# Designing an antibody against ATP synthase subunit epsilon

The target is the epsilon subunit of the F1 portion of ATP synthase from Bacteroidales. The site considered here spans several strands and nearby loops.

Target sequence: MKKSELQLNIISAEKKLFSGAVASVVIPGISGRFGVYPDHAPLISPLTEGDITYLENGTEKSLEVHGGIAEVNNGVVTICVI

Starting antibody Fv: VH: QVQLQESGPGLVKPSETLSLTCTVSGFSLSGPILHWVRQAPGKGLEWLGVILNERYAFYNTPFTSRLTISVDTSKNQFSLKLSSVTAADTAVYYCARQGYELEMHWGQGTLVTVSS VL: EIVLTQSPDFQSVTPKEKVTITCRASQSVRNSHHWYQQKPDQSPKLLIKHASKLASGIPSRFSGSGSGTDFTLTINSLEAEDAATYYCQQTKNIIYTFGQGTKLEIK

In silico complex, binder last:
């Protein structure tokens, strides 16, 4: 994994929806949308409904979610979605 | 076929802890979205909380200090503990599993009465 | 907390009539809004998901509409078996809430 990238994992109750390297991800947190970039400090944030958007190989992609939780640690972002 | 069954004592004394178990069959508990909902006699539905990915529990605001939801995947069970109960906690308690695309599976409910 | 207010609280209706139940949210829930039916001594049953999508196995006489803060459940030709209490629910945030319920009875 390049130091300029994050490992993003998006999982639902029953399957993995995405796994791969991304330059960034924007997450619909309960207190507002927030962006995660490489070297982001650790956090755990509950999600509201909205879109997860992420930048994969220069292409912006989007996934609609209805809540969940995001965990950021050491360049790894794991999002459990509803 | 997914099935849920609530179990626990039907009578709990005031100030004690109400403890219920939901036994789930027809799917693995690894990764499910599991809810508790209650309904006082003659009253409406009240959402209590949810546990995601067997780790992350979220509770309705009035219950944040008294409610614990947990999962035991080895027994295909998830549990509710509500501390310091009063007569206001008398209700039918439902467990429910939220599947893909909001497919919901409910238990039949169990009445818990809080009384001396 | 997102408060859901249903109207009416109670309605006495004749079979074959069109019934409309409304739900207002205290803030926008976009389309994260659902309708449940509950008959006496039974578990709640999902009718409408995401404001307007019919849940599996639900008769087409049921429909839902709305977005944001104002939502409507419609029963286009009431059947006797539709006598029940109806609840709206929001799931915008991880903390869910239900409306207070609307009881339908048959005249």
């Amino acid at each position: 994994m390049k130091k300029s990238e994050l490992q993003l994992n998006i999982i639902s109750a029953e399957k993995k929806l995405f796994s791969g390297a991304v330059a960034s991800v924007v997450i619909p947190g309960i207190s507002g949308r927030f962006g995660v970039y490489p070297d982001h400090a650790p956090l755990i944030s509950p999600l509201t409904e909205g879109d997860i958007t992420y930048l994969e190989n220069g292409t912006e992609k989007s996934l609609e979610v209805h809540g969940g939780i995001a965990e950021v640690n050491n360049g790894v972002v794991t999002i459990c979605v509803i | 076929q997914v099935q849920l069954q609530e179990s626990g004592p039907g009578l709990v004394k005031p100030s004690e802890t109400l403890s219920l178990t939901c036994t789930v069959s027809g799917f693995s508990l690894s990764g499910p979205i599991l809810h508790w909902v209650r309904q006082a006699p003659g009253k409406g539905l009240e959402w209590l909380g949810v546990i995601l990915n067997e780790r992350y529990a979220f509770y309705n605001t009035p219950f944040t200090s008294r409610l614990t939801i947990s999962v035991d995947t080895s027994k295909n069970q998830f549990s509710l503990k509500l501390s310091s109960v009063t007569a206001a906690d008398t209700a039918v308690y439902y467990c429910a599993r939220q599947g893909y695309e909001l497919e919901m599976h409910w238990g039949q409910g169990t009445l818990v009465t809080v009384s001396s | 907390e997102i408060v859901l207010t249903q109207s009416p609280d109670f309605q006495s209706v004749t079979p074959k009539e069109k019934v409309t139940i409304t739900c207002r949210a205290s803030q926008s829930v976009r389309n994260s809004h659902h309708w449940y039916q509950q008959k006496p001594d039974q578990s709640p049953k999902l009718l409408i998901k995401h404001a307007s999508k019919l849940a599996s196995g639900i008769p087409s006489r049921f429909s839902g509409s709305g977005s944001g803060t104002d939502f409507t459940l419609t029963i286009n030709s009431l059947e006797a078996e539709d006598a029940a209490t109806y609840y709206c629910q929001q799931t915008k945030n991880i903390i869910y809430t239900f409306g207070q319920g609307t009881k339908l009875e048959i005249k």

All structures and outcomes here are computed predictions, and none rests on a binding measurement. Residues are numbered sequentially along each chain. Each variant is made from the baseline, the best design so far. The first baseline is the starting antibody, which has no reliable pose on the target.

## Variant 1: heavy-chain p.Tyr100Gly and light-chain p.Ser32Ile

These positions lie in CDR-H3 and CDR-L1, with no known contacts. Statement: the pair would impair predicted recognition of the target. True?

Result: True, predicted recognition is impaired. There is still no dependable pose to explain why, and the baseline stays.

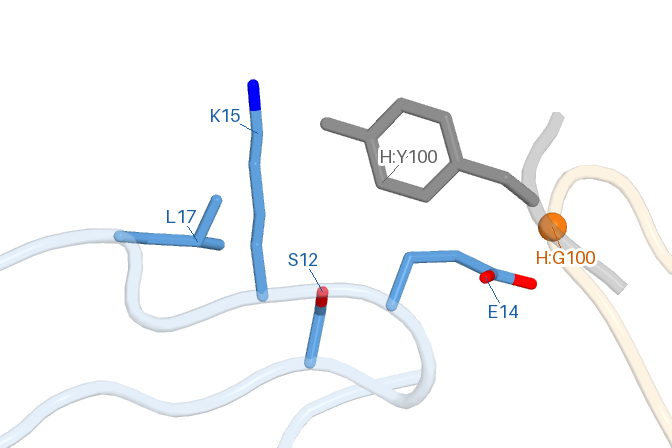
Heavy-chain p.Tyr100Gly, with the old side chain in gray, the new residue in orange and target Ser12, Glu14, Lys15 and Leu17 in blue. Each close-up shows one of several predicted models, with close polar atoms joined by dashes; the discussion ignores those that don't recur across predictions.

## Variant 2: heavy-chain p.Arg55His and light-chain p.Asn93Asp

Neither the CDR-H2 arginine nor the CDR-L3 asparagine has an assignable partner. Is this binder improved by these mutations?

Result: It appears not; predicted binding worsens. The antibody becomes more negative, but its placement is too uncertain to blame charge.

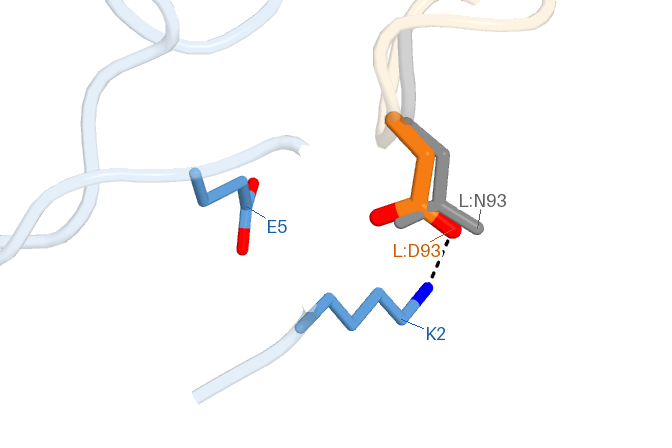
Light-chain p.Asn93Asp with target Lys2 and Glu5, the old binder laid onto the new pose.

## Variant 3: heavy-chain p.Phe58Trp

This enlarges a CDR-H2 aromatic side chain whose contacts are unknown. What is your verdict: a help, a hindrance, or neither?

Result: A predicted hindrance. The pose remains unsettled, so contacts offer no explanation.

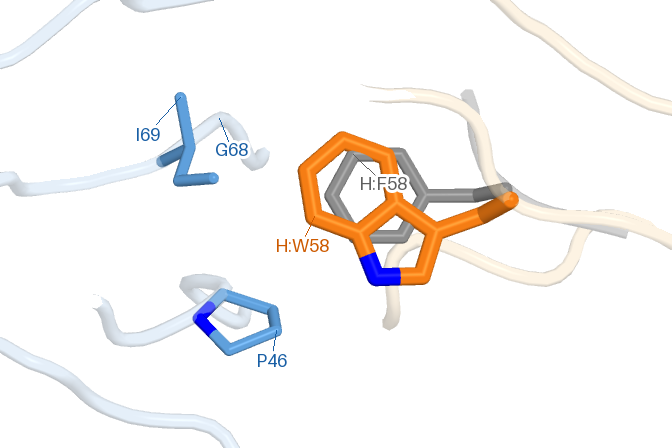
Heavy-chain p.Phe58Trp with target Pro46, Gly68 and Ile69.

## Variant 4: heavy-chain p.Asn53Gly and p.Gln98Thr

Amides in CDR-H2 and CDR-H3, neither with established contacts, give way to smaller residues. Would ordering this variant give you a better binder?

Result: No, a worse one is expected. The cause is unclear without a trustworthy pose, and the starting antibody remains the baseline.

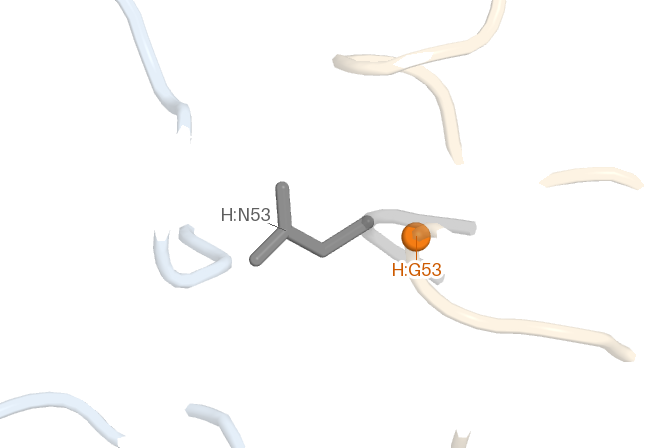
Heavy-chain p.Asn53Gly, the old binder laid onto the new pose, with no target residue close enough to draw.

## Variant 5: heavy-chain p.Phe58Leu

The CDR-H2 phenylalanine, with no known partner, becomes aliphatic. Does this make a better or a worse binder?

Result: A better binder in the prediction, and the new baseline. A credible pose emerges, with heavy-chain Leu58 against target Pro46 and Ile69. This hydrophobic patch probably accommodates leucine more easily than the rings of phenylalanine or tryptophan.

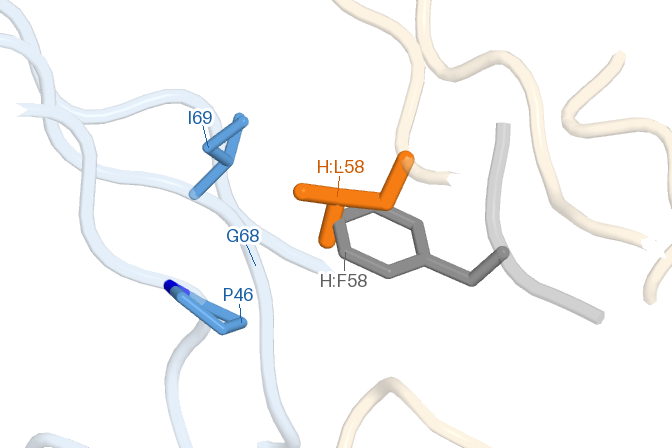
Heavy-chain p.Phe58Leu with target Pro46, Gly68 and Ile69.

## Variant 6: light-chain p.Ser32His and p.Asn93Tyr

Ser32 in CDR-L1 hydrogen-bonds to target Glu49, while Asn93 in CDR-L3 rests against target Ile30 and Thr48. Would the variant bind more weakly or more strongly than the baseline?

Result: Much more weakly, by prediction. The antibody loses its defined pose. Larger rings may crowd this area or break the hydrogen bond, though neither mutation is isolated.

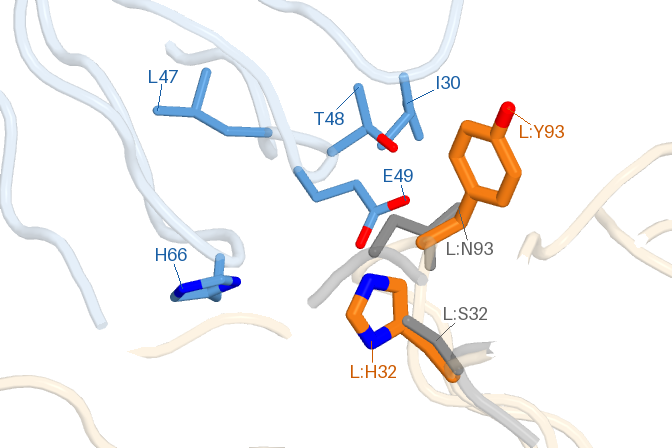
Light-chain p.Asn93Tyr and p.Ser32His, laid onto the earlier pose, with target Ile30, Leu47, Thr48, Glu49 and His66.

## Variant 7: heavy-chain p.Ser30Asp and p.Leu58Phe

Ser30 in CDR-H1 grazes target Glu14, and Leu58 in CDR-H2 contacts target Pro46 and Ile69. Statement: these mutations would impair predicted recognition. True?

Result: True, predicted recognition suffers greatly. No reliable pose remains. Restoring phenylalanine plausibly undoes the earlier gain, and aspartate may also repel target Glu14.

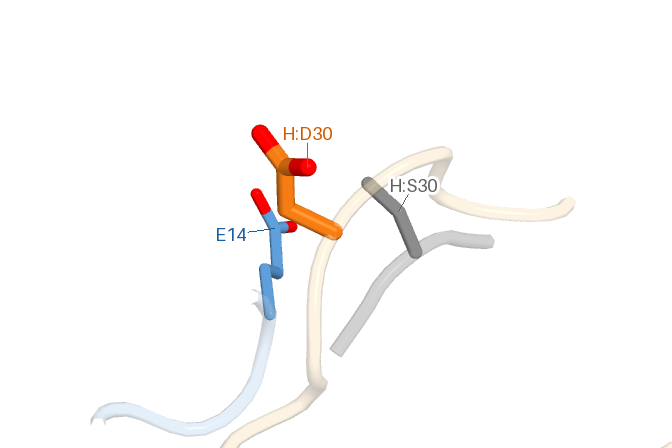
Heavy-chain p.Ser30Asp, laid onto the earlier pose, with target Glu14.

## Variant 8: heavy-chain p.Leu52Phe

Leu52 in CDR-H2 lies against target Ile69, Cys80 and Ile82. Is this binder improved by phenylalanine here?

Result: It appears so; predicted binding improves, and this becomes the baseline. The ring keeps those partners and adds target Gly68, although heavy-chain Ile33 and light-chain Ile94 lose contact with target Ile82. Glycine has no side chain, so it probably leaves room for a flat ring against the strand.

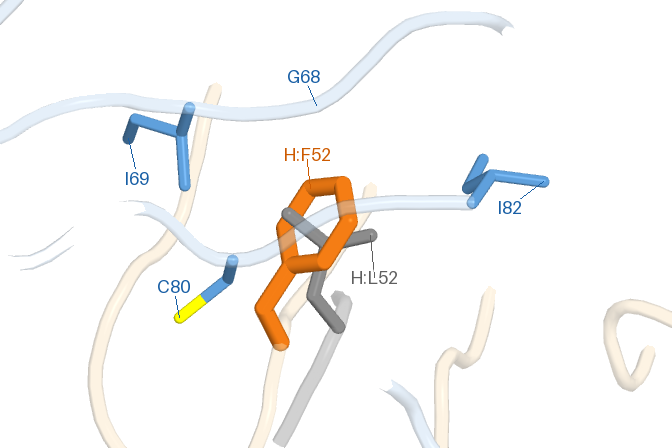
Heavy-chain p.Leu52Phe with target Gly68, Ile69, Cys80 and Ile82.

## Variant 9: heavy-chain p.Phe52Ile and p.Leu58Tyr

In CDR-H2, Phe52 covers target Gly68, Ile69, Cys80 and Ile82, while Leu58 meets target Pro46 and Ile69. Is this pair a help, a hindrance, or neither?

Result: A large predicted hindrance. The pose becomes uncertain. Either mutation could contribute, since one removes a seemingly useful ring and the other adds a ring where aromatics have fared poorly.

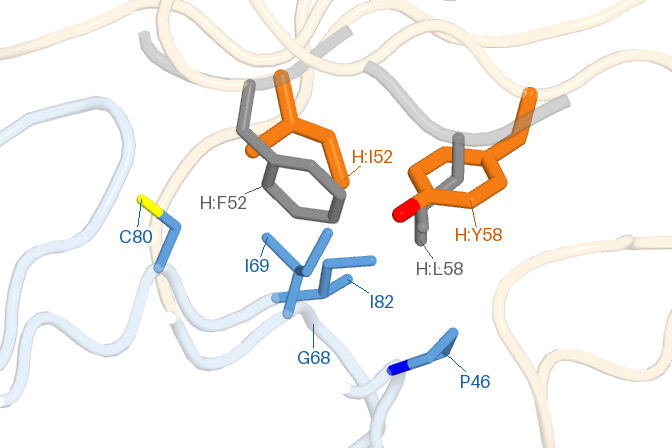
Heavy-chain p.Phe52Ile and p.Leu58Tyr with target Pro46, Gly68, Ile69, Cys80 and Ile82.

## Variant 10: heavy-chain p.Leu29Tyr and p.Tyr100Lys

Neither Leu29 in CDR-H1 nor Tyr100 in CDR-H3 touches the target consistently. Would ordering this variant give you a better binder?

Result: Yes, a better one is expected, and both mutations join the baseline. Heavy-chain Tyr29 leans on target Glu14, which heavy-chain Lys100 just reaches. Added packing, a positive charge near the glutamate, or both may account for the gain.

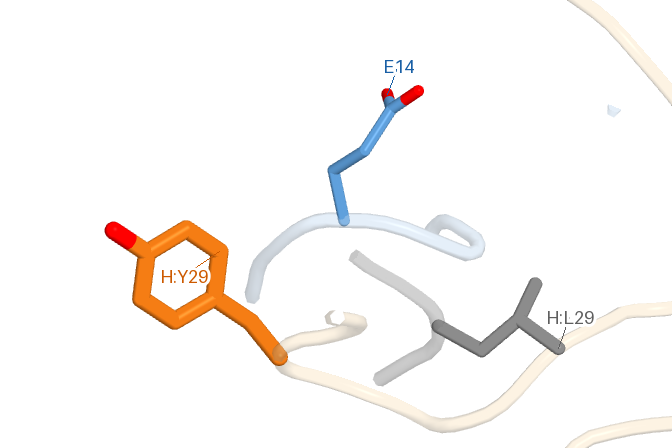
Heavy-chain p.Leu29Tyr with target Glu14, the old binder laid onto the new pose.

## Variant 11: heavy-chain p.Ser30Val

Ser30 in CDR-H1 only brushes target Ala13 and Glu14. Does valine make this a better or a worse binder?

Result: Neither; predicted binding stays comparable, and the baseline keeps serine. Valine contacts target Glu14 and Lys15. Heavy-chain Val30 and Gly31 form backbone-to-backbone hydrogen bonds with target Ala13, which heavy-chain Tyr29 also touches. These contacts do not explain the lack of gain.

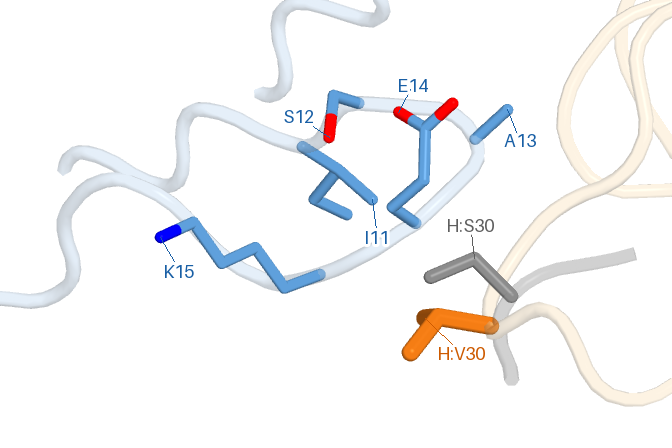
Heavy-chain p.Ser30Val with target Ile11, Ser12, Ala13, Glu14 and Lys15.

## Variant 12: heavy-chain p.Gly31Ile and p.Phe52Thr

Gly31 in CDR-H1 skims target Ala13, and Phe52 in CDR-H2 covers target Gly68, Ile69, Cys80 and Ile82. Would binding be weaker or stronger than the baseline's?

Result: Far weaker, as modelled. Isoleucine gains no partner, threonine loses target Gly68 and Ile82, and heavy-chain Ile33 leaves target Ala13. A small polar residue probably covers the hydrophobic patch poorly, though isoleucine may share the blame.

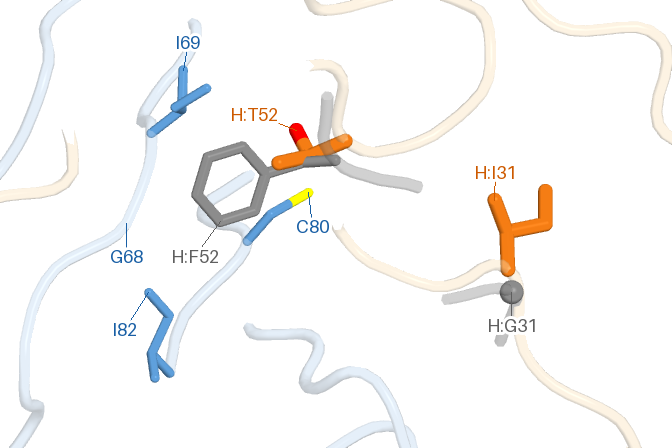
Heavy-chain p.Phe52Thr and p.Gly31Ile with target Gly68, Ile69, Cys80 and Ile82.

## Variant 13: light-chain p.Arg30Lys

Arg30 in CDR-L1 makes marginal contact with target Glu49. Statement: lysine would impair predicted recognition. True?

Result: Not true; predicted recognition stays steady, and the baseline is unchanged. Lysine keeps both the charge and the faint contact, which likely explains the tolerance.

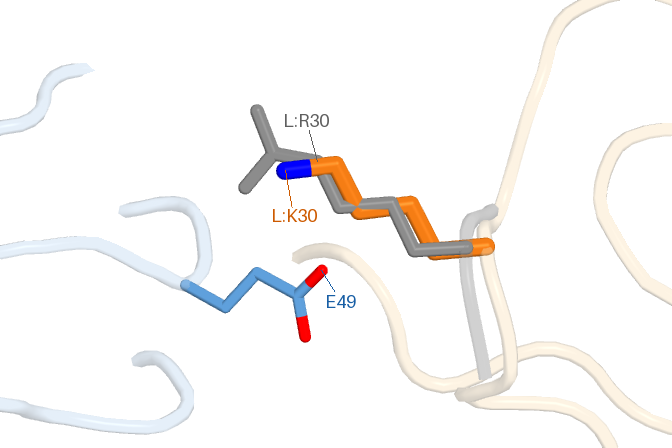
Light-chain p.Arg30Lys with target Glu49.

## Variant 14: heavy-chain p.Ser30Met and light-chain p.Lys92Gln

Ser30 in CDR-H1 grazes target Ala13 and Glu14. Lys92 in CDR-L3 makes hydrogen bonds involving backbone with target Thr48 and Glu49, and lies against the latter. Is this binder improved by the pair?

Result: It appears not; predicted binding worsens sharply. The antibody can no longer be placed reliably. Methionine may crowd the target loop, or glutamine may disturb the contacts around target Glu49.

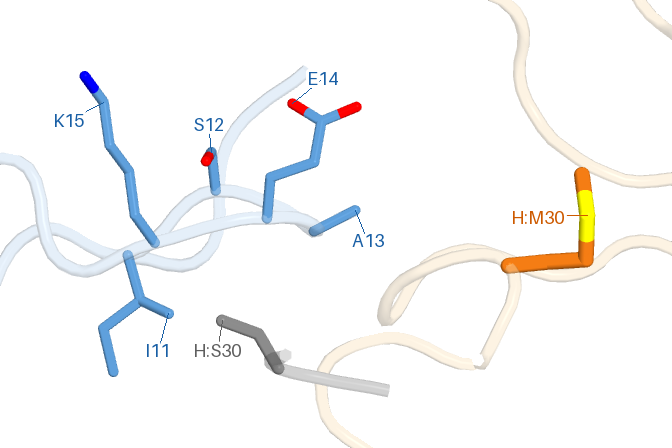
Heavy-chain p.Ser30Met, laid onto the earlier pose, with target Ile11 through Lys15.

## Variant 15: heavy-chain p.Ser30Val and p.Gly31Leu

Both CDR-H1 residues lightly touch target Ala13, and the serine also brushes target Glu14. What is your verdict: a help, a hindrance, or neither?

Result: A predicted help, and both mutations enter the baseline. Both residues form backbone-to-backbone hydrogen bonds with target Ala13. Valine meets target Glu14 and Lys15, while leucine nestles against target Ile11, Ser12, Ala13 and Cys80.

Elsewhere, heavy-chain Lys100 forms a salt bridge with target Glu14, heavy-chain Tyr56 reaches target Thr78, and light-chain Ile94 reaches target Gly68. Since valine alone is neutral, leucine's hydrophobic packing likely supplies the gain, at least alongside valine.

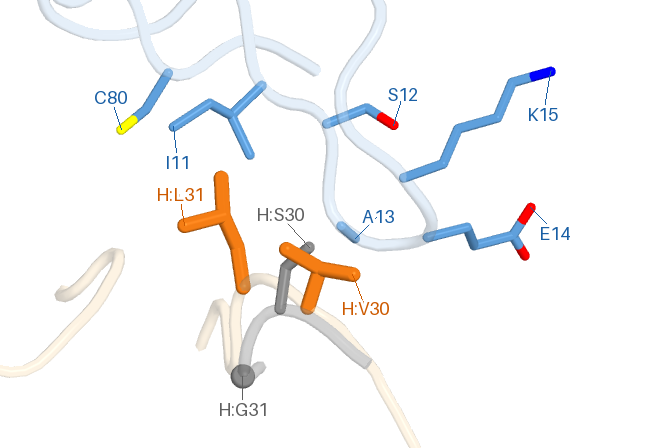
Heavy-chain p.Ser30Val and p.Gly31Leu with target Ile11 through Lys15 and Cys80.

## Variant 16: heavy-chain p.Arg55Lys and light-chain p.Ile95Phe

Arg55 in CDR-H2 forms a salt bridge with target Glu71, while Ile95 in CDR-L3 has no lasting target contact. Would ordering this variant give you a better binder?

Result: No, a worse one is expected. The salt bridge survives, phenylalanine reaches target Ile30 and Pro46, and heavy-chain Lys100 adds packing with target Glu14. However, light-chain Ile94 loses target Pro46, Gly68 and Ile82. The ring may displace its neighbour, though a cost from replacing arginine cannot be excluded.

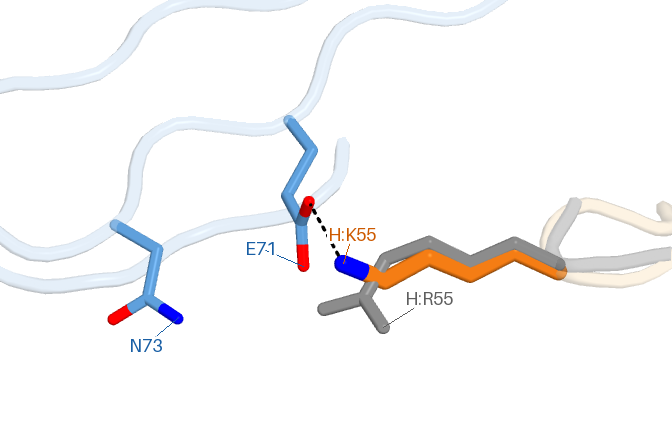
Heavy-chain p.Arg55Lys with target Glu71 and Asn73.

## Variant 17: heavy-chain p.Ala57Trp and light-chain p.Lys92Tyr

Ala57 in CDR-H2 just reaches target Ile69, and Lys92 in CDR-L3 hydrogen-bonds with target Thr48 and Glu49. Does the pair make a better or a worse binder?

Result: Neither; predicted binding is comparable, and the baseline stays. Tryptophan adds no contact. Tyrosine lies against both of lysine's partners, keeping only the backbone bond with target Glu49. Heavy-chain Ile33 loses target Ala13, and light-chain Ile94 loses target Ile82. That backbone bond may matter more than lysine's charge.

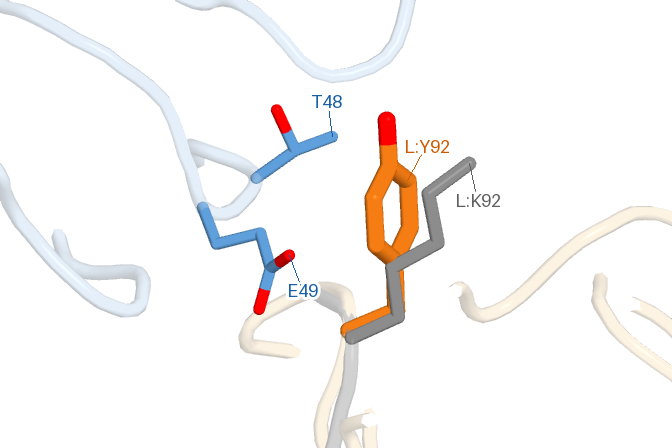
Light-chain p.Lys92Tyr with target Thr48 and Glu49.

## Variant 18: heavy-chain p.Phe52Leu

Phe52 in CDR-H2 sits over target Gly68, Ile69, Cys80 and Ile82. Would restoring leucine make binding weaker or stronger?

Result: Much weaker, by prediction. Leucine misses target Gly68 and Cys80. Heavy-chain Tyr56 loses target Thr78 and Cys80, and heavy-chain Leu58 loses target Ile69. New contacts elsewhere with target Ile44, Gly67 and Ile82 do not compensate. The ring probably both fills this patch and positions its neighbours.

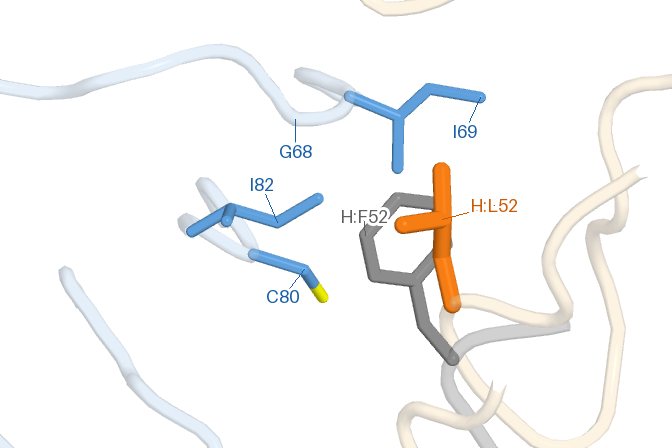
Heavy-chain p.Phe52Leu with target Gly68, Ile69, Cys80 and Ile82.

## The resulting antibody

Variant 15 is the best overall, with a confidently modelled interface and far better predicted binding than the start. It carries heavy-chain p.Leu29Tyr, p.Ser30Val, p.Gly31Leu, p.Leu52Phe, p.Phe58Leu and p.Tyr100Lys, with the light chain unchanged.

Final sequence: VH: QVQLQESGPGLVKPSETLSLTCTVSGFSYVLPILHWVRQAPGKGLEWLGVIFNERYALYNTPFTSRLTISVDTSKNQFSLKLSSVTAADTAVYYCARQGKELEMHWGQGTLVTVSS VL: EIVLTQSPDFQSVTPKEKVTITCRASQSVRNSHHWYQQKPDQSPKLLIKHASKLASGIPSRFSGSGSGTDFTLTINSLEAEDAATYYCQQTKNIIYTFGQGTKLEIK

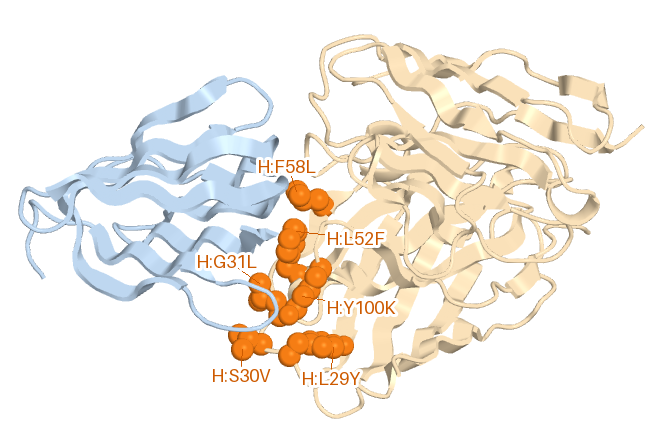
The whole final complex, with the target pale blue, the binder pale orange and side chains that differ from the start as orange spheres.

## What this target wants

The predictions favor closely fitted hydrophobic side chains on the heavy chain. Phenylalanine at 52 covers target Gly68, Ile69, Cys80 and Ile82, and leucine at 58 suits target Pro46 and Ile69. Leucine at heavy-chain 31, beside valine at 30, reaches target Ile11 and Cys80 while both backbones bond to target Ala13.

Around this core, the favored design pairs heavy-chain Lys100 with target Glu14, heavy-chain Arg55 and Tyr56 with target Glu71, and light-chain Ser32 and the backbone of light-chain 92 with target Glu49. Light-chain Ile94 adds hydrophobic packing and a backbone bond to target Leu47.

The predictions argue against aromatics at heavy-chain 58 and smaller residues at heavy-chain 52. Evidence from paired mutations also suggests caution with aspartate or methionine at heavy-chain 30, and with rings at light-chain 32, 93 and 95.